The target is the putative phosphoesterase BN1048_00331 from Staphylococcaceae.

Target sequence: MKFGIALFPSKKLQDTVNQYRKRYDARYSYIAPHITVKEAFEAEEHEKPQIAEFIKQVAAKHQPTEIEIKKVSSFAPKKQVVYFKVEPNETLSSIHDAFNEGGFYGKASHPFVPHFTLAQEDTAQKFEDTLSHLQMIGIEHSETLDKISLCVQLDNGIWHVTETFKLGQQ

Starting minibinder sequence: QSSAELMRKIRRTLFWVNFFFSIAVELIRELREAEEDEDDGDSEEERRQKRRELRKALAALMQQLRRLARLLREAAQQ

In silico complex, binder last:
Amino acid sequence: MKFGIALFPSKKLQDTVNQYRKRYDARYSYIAPHITVKEAFEAEEHEKPQIAEFIKQVAAKHQPTEIEIKKVSSFAPKKQVVYFKVEPNETLSSIHDAFNEGGFYGKASHPFVPHFTLAQEDTAQKFEDTLSHLQMIGIEHSETLDKISLCVQLDNGIWHVTETFKLGQQ
Amino acid sequence: QSSAELMRKIRRTLFWVNFFFSIAVELIRELREAEEDEDDGDSEEERRQKRRELRKALAALMQQLRRLARLLREAAQQ
Repeated sequence: MKFGIALFPSKKLQDTVNQYRKRYDARYSYIAPHITVKEAFEAEEHEKPQIAEFIKQVAAKHQPTEIEIKKVSSFAPKKQVVYFKVEPNETLSSIHDAFNEGGFYGKASHPFVPHFTLAQEDTAQKFEDTLSHLQMIGIEHSETLDKISLCVQLDNGIWHVTETFKLGQQ
Repeated sequence: QSSAELMRKIRRTLFWVNFFFSIAVELIRELREAEEDEDDGDSEEERRQKRRELRKALAALMQQLRRLARLLREAAQQ
């Protein structure tokens, strides 16, 4: 089974992000807007209870955190991905490291850049136009994130939230 | 299965051994501290809950140790 661990924002921010993702992101129908803290990893179904308990322990060690989004950025030239950049956040980095630095189902393959994806374009021309457009629109948003979610990928490719863990609860 | 896959399973099992061991040690410490407050009826409910959690953690730890022993035997046969 494929699992992933993410934080999902408010409905307001999800609606804002999806306004762009409908047009510019092929994954729009497969997963809601989110911050990934653990990329997809393979595990057996019988491992789910201990995975959930580990996430619960990580969540208990962190407090709800305010995130800030002040600009649109991209991973170009490496990747043709446009995103809302989440300003550096110690809590999110600590959560990410708990899932990636301690032997839990492998290490991260890239540095942690918390973000909400807006566009994943196939061509350099489309990408450049989309990036310029979205940067001109801009964004200023803040909210508190208070939950970590365990997700499973279904056979049809849709990601389903199977369990949610509140930060700061024991 | 490949040698790399077997080693991945061993490392993953070691992660879970360490995880459940750490939970068990913390629960034992908390139960020892709770014995100093035996006069409180509310703490008796908490002690019973912690003992249940300790039994669960120990059972999970034992399961992972048995799995680790099996995987190490497999690795030795390669």

All structures and changes in binding described here are computed predictions, not measurements.

The first mutant combines F19L and Q64N. F19, on the binder's first helix, rests against target E53, F54 and Q57, while Q64, on its second helix, grazes target Q50. With both swaps, the binder is predicted to grip far more loosely than the starting design, which remains the current lead. N64 hydrogen-bonds to Q50, but L19 reaches only F54, and binder R12 loses its hydrogen bond to the backbone of target E42. Leucine may cover this surface less well than a flat ring.

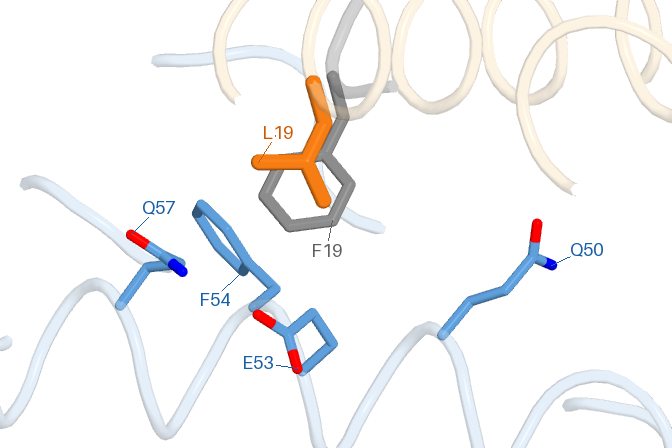
F19L beside target Q50, E53, F54 and Q57, with the old side chain in gray, the new one in orange and target residues in blue. These views use one predicted model apiece and draw its polar contacts as dashes; only those that persist from model to model count as bonds in the text.

Q64N is next made alone, shortening the side chain that skims target Q50. Predicted affinity improves, and this mutant becomes the current lead. The shorter amide seems better placed, since it hydrogen-bonds to Q50. Binder I23 also gains contact with target Q57, although binder F15 leaves target G102. This result points to F19L as the cause of the preceding loss.

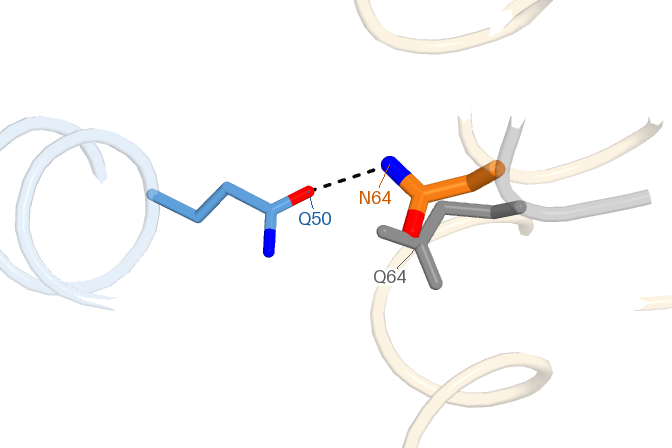
Q64N with target Q50.

F15D and N64S replace a first-helix ring lying on target F54, G103 and F104, along with the amide bonded to Q50. This binder is likely to be far looser than the current lead, and it cannot be placed reliably on the target. Burying aspartate against a nonpolar patch is probably costly, and serine may fall short of Q50, but the two effects are not separated.

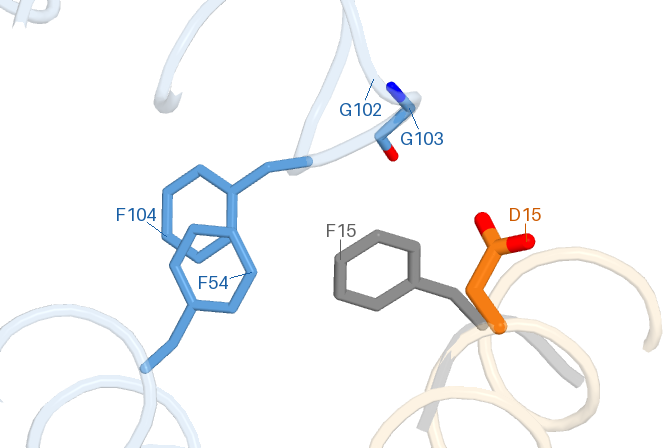
F15D, overlaid on the earlier design's pose, with target F54 and G102 to F104.

R12H and F15V both alter the first helix. R12 bonds to the backbone of target E42, forms a salt bridge with E47 and leans on Y105, while F15 covers F54, G103 and F104. The modelled complex appears far less stable than that of the current lead. H12 keeps only Y105, and V15 only G103. Both polar links and aromatic packing disappear, so either swap could contribute.

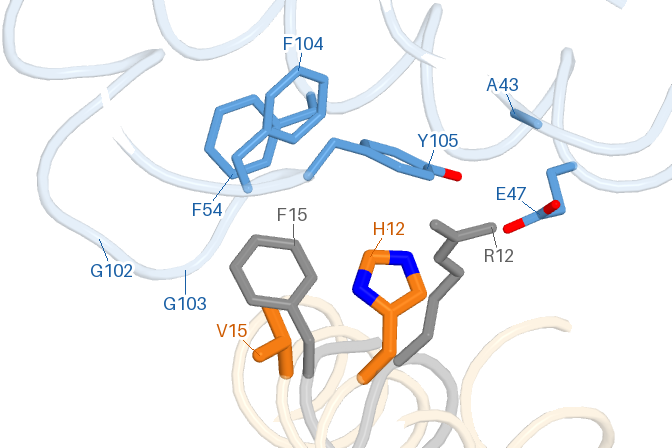
R12H and F15V with target A43, E47, F54 and G102 to Y105.

F15Y adds a hydroxyl to the ring that meets target F54, G103 and F104. The swap is predicted to weaken binding. Y15 loses F104, and new contacts from binder F20 to target E53 and from binder R67 to target H46 do not compensate. A hydroxyl may be hard to accommodate in this largely nonpolar site.

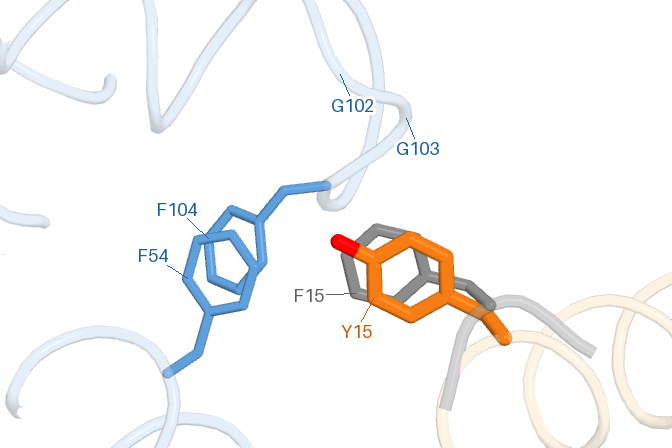
F15Y with target F54 and G102 to F104.

E53W changes a glutamate on the binder's second helix that lies near a like charge, the target's own E53. The mutant is predicted to be a worse binder than the current lead. W53 settles against Q170 at the target's C-terminus. Removing a repulsion and adding a contact would ordinarily help, so the contacts leave this result unexplained.

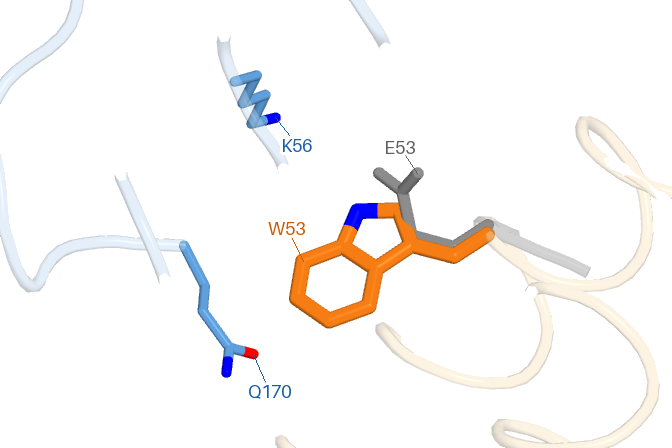
Binder swap E53W with target K56 and Q170.

Q1M and W16F come next. Q1, at the binder's N-terminus, has no lasting contact with the target, whereas W16 on the first helix sits among target Q50, I51, F54, F104 and Y105. The binder is expected to grip more tightly, and both swaps enter the current lead. M1 stays clear of the target. F16 retains Q50, I51 and Y105, while binder F15 regains G102 and binder F20 reaches target E53. The smaller ring may let its neighbours seat better, although W16F is not tested alone.

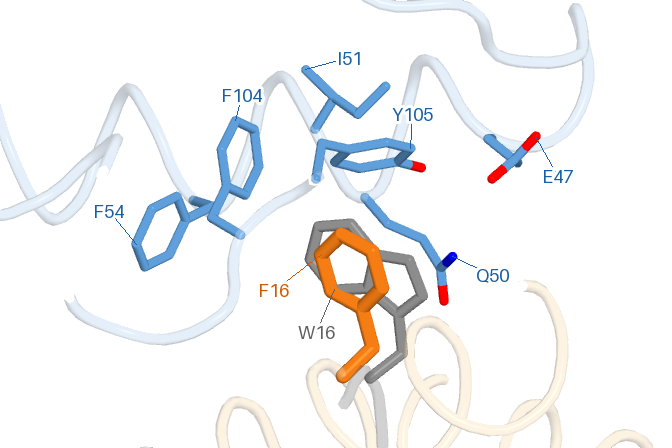
W16F with target E47, Q50, I51, F54, F104 and Y105.

F15Y is paired with F16G, changing the ring on target F54 and G102 to F104 and the ring on Q50, I51 and Y105. Predicted affinity is severely compromised, and no dependable binding arrangement emerges. F15Y is already unfavorable alone, and glycine probably adds to the damage by leaving a cavity and loosening the helix.

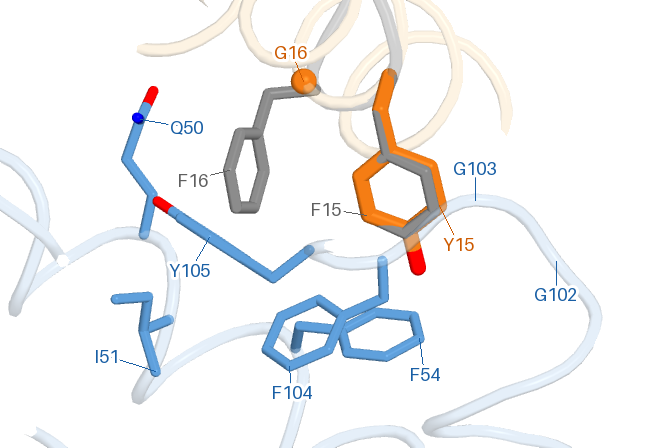
F15Y and F16G, overlaid on the earlier design's pose, with target Q50, I51, F54 and G102 to Y105.

F19W and N64A enlarge the ring against target E53, F54 and Q57 and remove the amide bonded to Q50. The binder is likely to be much looser than the current lead, and its position on the target is uncertain. Alanine cannot make the side-chain hydrogen bond, and tryptophan may fit poorly where phenylalanine lies, but their shares of the loss are unknown.

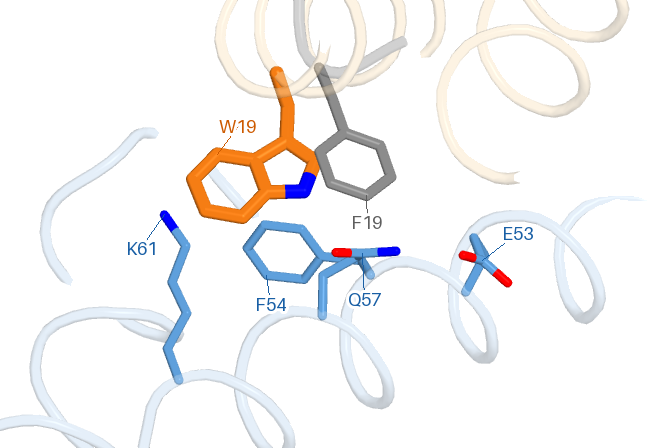
F19W with target E53, F54, Q57 and K61.

R12F and I23Q replace the arginine engaging target E42, E47 and Y105 and a first-helix isoleucine touching Q57. The modelled complex appears about as stable as that of the current lead, and neither swap is kept. F12 gives up the polar links but still lies against Y105, while Q23 hydrogen-bonds to target E53. Ring packing or the new bond may offset the loss, so the salt bridge does not appear indispensable.

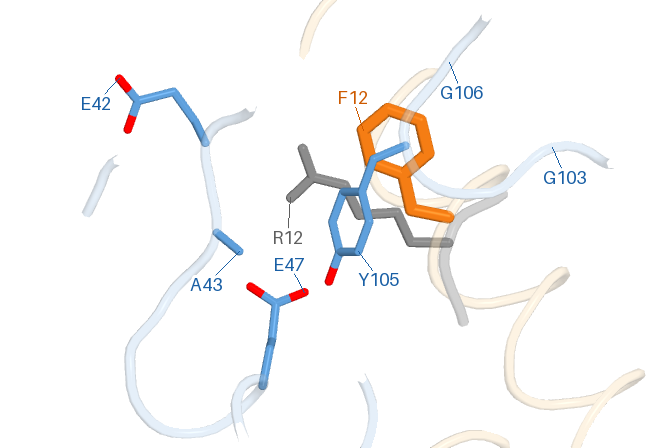
R12F with target E42, A43, E47, G103, Y105 and G106.

I23L reshapes the side chain on target Q57, and A75R changes a second-helix residue with no regular target contact. The pair is predicted to strengthen binding and is carried into the current lead. L23 still meets Q57, and R75 makes no lasting contact, so the contacts do not account for the gain. Leucine favors helices more than isoleucine does, and arginine could alter the attraction to an acidic surface, but neither swap can be credited alone.

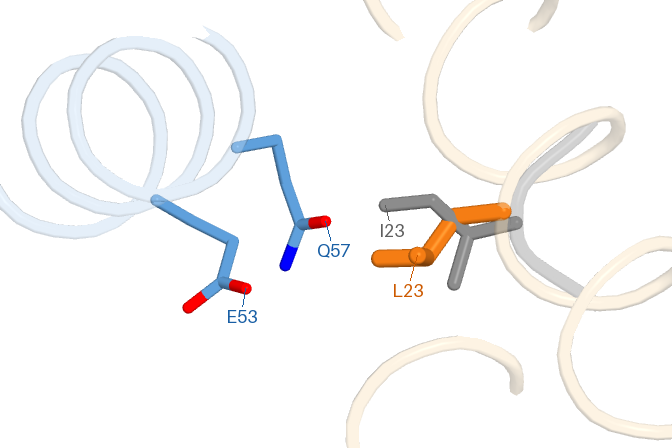
I23L with target E53 and Q57.

R12D and F19P replace the arginine at target E42, E47 and Y105 and the ring on E53, F54 and Q57. This mutant is predicted to be a far worse binder than the current lead, with no trustworthy placement. Aspartate would face the like charge of E47, while proline would remove the ring and distort the first helix. Either could plausibly disrupt binding.

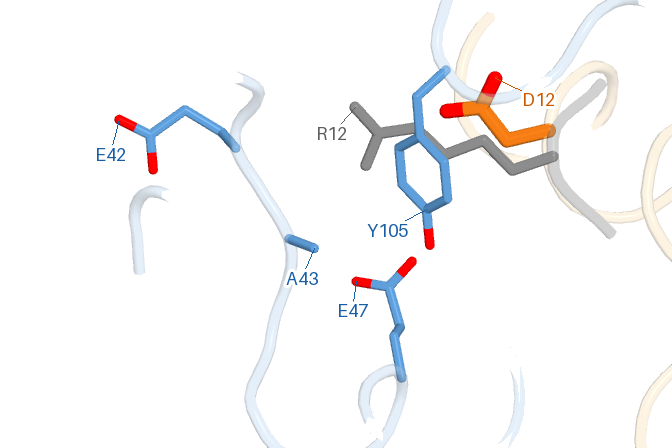
R12D, overlaid on the earlier design's pose, with target E42, A43, E47 and Y105.

F15Y is now combined with R67V. F15 covers target F54 and G102 to F104, and R67, on the second helix, brushes H46 and Q50. The expected grip is far looser than that of the current lead. Y15 keeps the same partners this time, but V67 no longer reaches the target, binder R12 loses its bond to E42, and binder F16 leaves I51. The hydroxyl may disturb the surrounding fit, and valine, a poor helix former, may add to the cost.

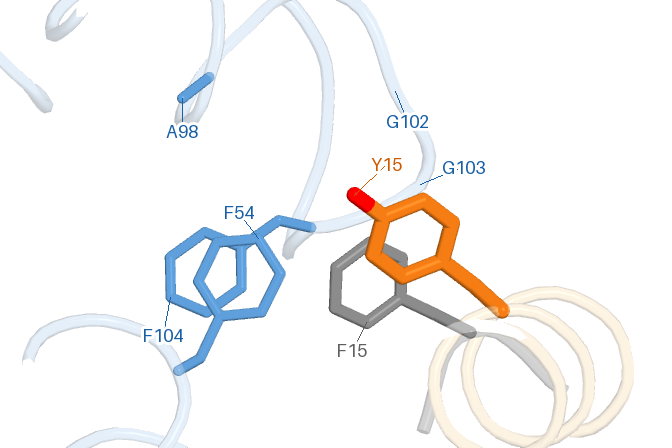
F15Y with target F54, A98 and G102 to F104.

R11N and F20Y both lie on the first helix, where R11 has no consistent target partner and F20 rests on target Q50 and E53. Predicted affinity is essentially unaltered, and the current lead stands. N11 remains out of contact, and Y20 keeps the same partners. These polar surroundings probably accept a hydroxyl more readily than those of position 15.

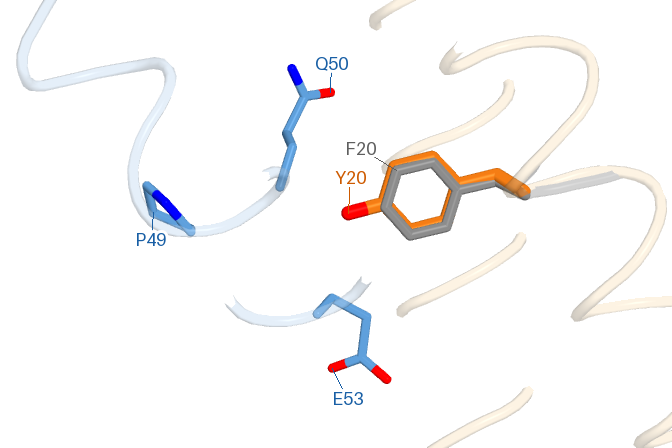
F20Y with target P49, Q50 and E53.

F19M puts a flexible chain in place of the ring on target E53, F54 and Q57. The binder is likely to be looser than the current lead. M19 touches the same residues, which suggests that reaching them is not enough and that phenylalanine's rigid, flat shape matters.

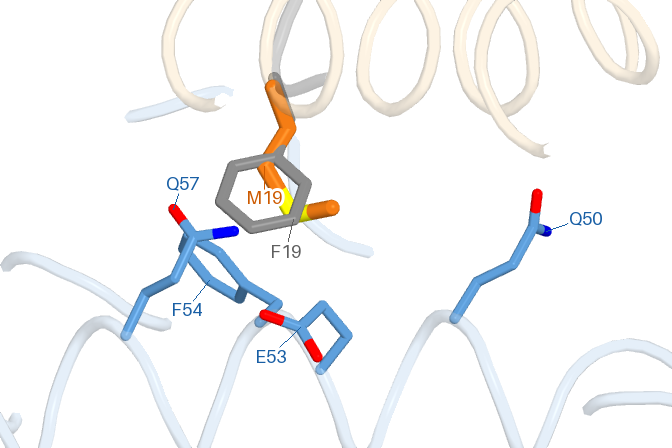
F19M with target Q50, E53, F54 and Q57.

F16V shrinks a side chain that, in the current lead, nestles among target Q50, I51, F104 and Y105. The modelled complex appears far less stable, and the binder finds no well-defined position. Because this swap stands alone, it shows how strongly the prediction depends on position 16. Valine is probably too short to fill the site and also suits the helix less well.

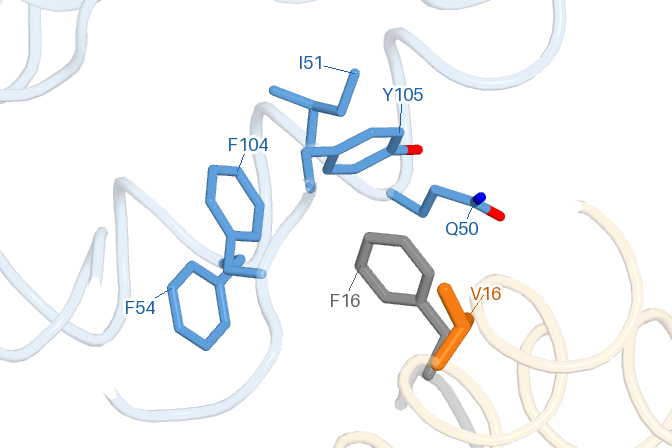
F16V with target Q50, I51, F54, F104 and Y105.

F16L and F19V make two rings aliphatic, one facing target Q50, I51, F104 and Y105 and the other E53, F54 and Q57. They are predicted to weaken binding greatly, and the binder's placement is again unreliable. Hydrophobicity alone seems insufficient, although the effect of leucine at position 16 is not isolated.

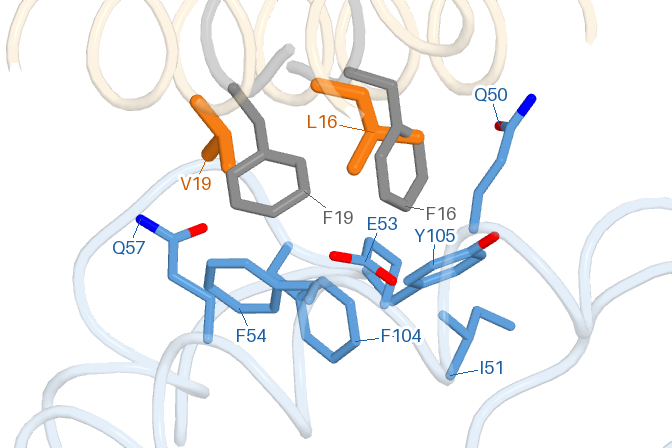
F16L and F19V with target Q50, I51, E53, F54, Q57, F104 and Y105.

K9L and F19Y alter a first-helix lysine salt-bridged to target E44 and the ring on E53, F54 and Q57. The mutant is predicted to be a far worse binder than the current lead. L9 makes no lasting contact, and Y19 keeps F54 and Q57 but loses E53. The missing charge pair and the altered ring packing may both contribute.

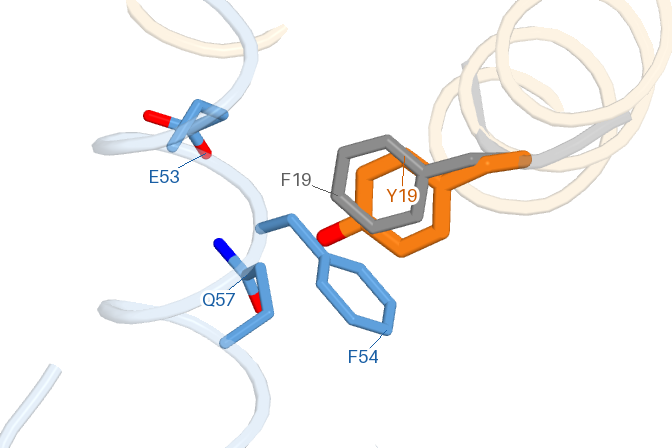
F19Y with target E53, F54 and Q57.

The best design overall carries Q1M, W16F, I23L, Q64N and A75R. It is predicted to bind far better than the starting design, and its interface is modelled with confidence.

Final sequence: MSSAELMRKIRRTLFFVNFFFSLAVELIRELREAEEDEDDGDSEEERRQKRRELRKALAALMQNLRRLARLLRERAQQ

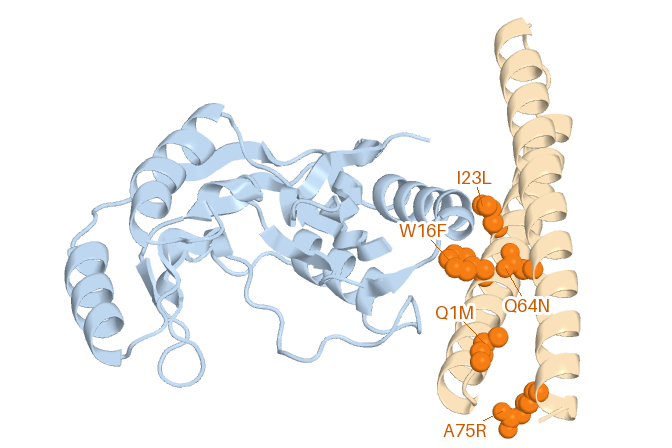
The final complex, with the target in pale blue, the binder in pale orange and the side chains that differ from the start as orange spheres.

For this target, the predictions favor a helix presenting phenylalanine at binder positions 15, 16 and 19. F15 covers target F54 and G102 to F104, F16 fits among Q50, I51, F104 and Y105, and F19 lies across E53, F54 and Q57. Tyrosine at 15, valine at 16 and methionine at 19 each lower predicted binding alone, and every mutant that replaces one of these phenylalanines fares worse. Binder position 20 appears to accept phenylalanine or tyrosine, and the best design places leucine at 23 against target Q57.

Around this core, the predictions favor asparagine at binder position 64 to hydrogen-bond with target Q50. Binder K9 and R12 complement target E44 and E47 and are reasonable to retain, although neither is tested alone and R12F is tolerated alongside I23Q. They argue against tryptophan at binder position 53 and, on the weaker evidence of paired swaps, against aspartate at 12 or 15 and glycine or proline in the core of the binding helix.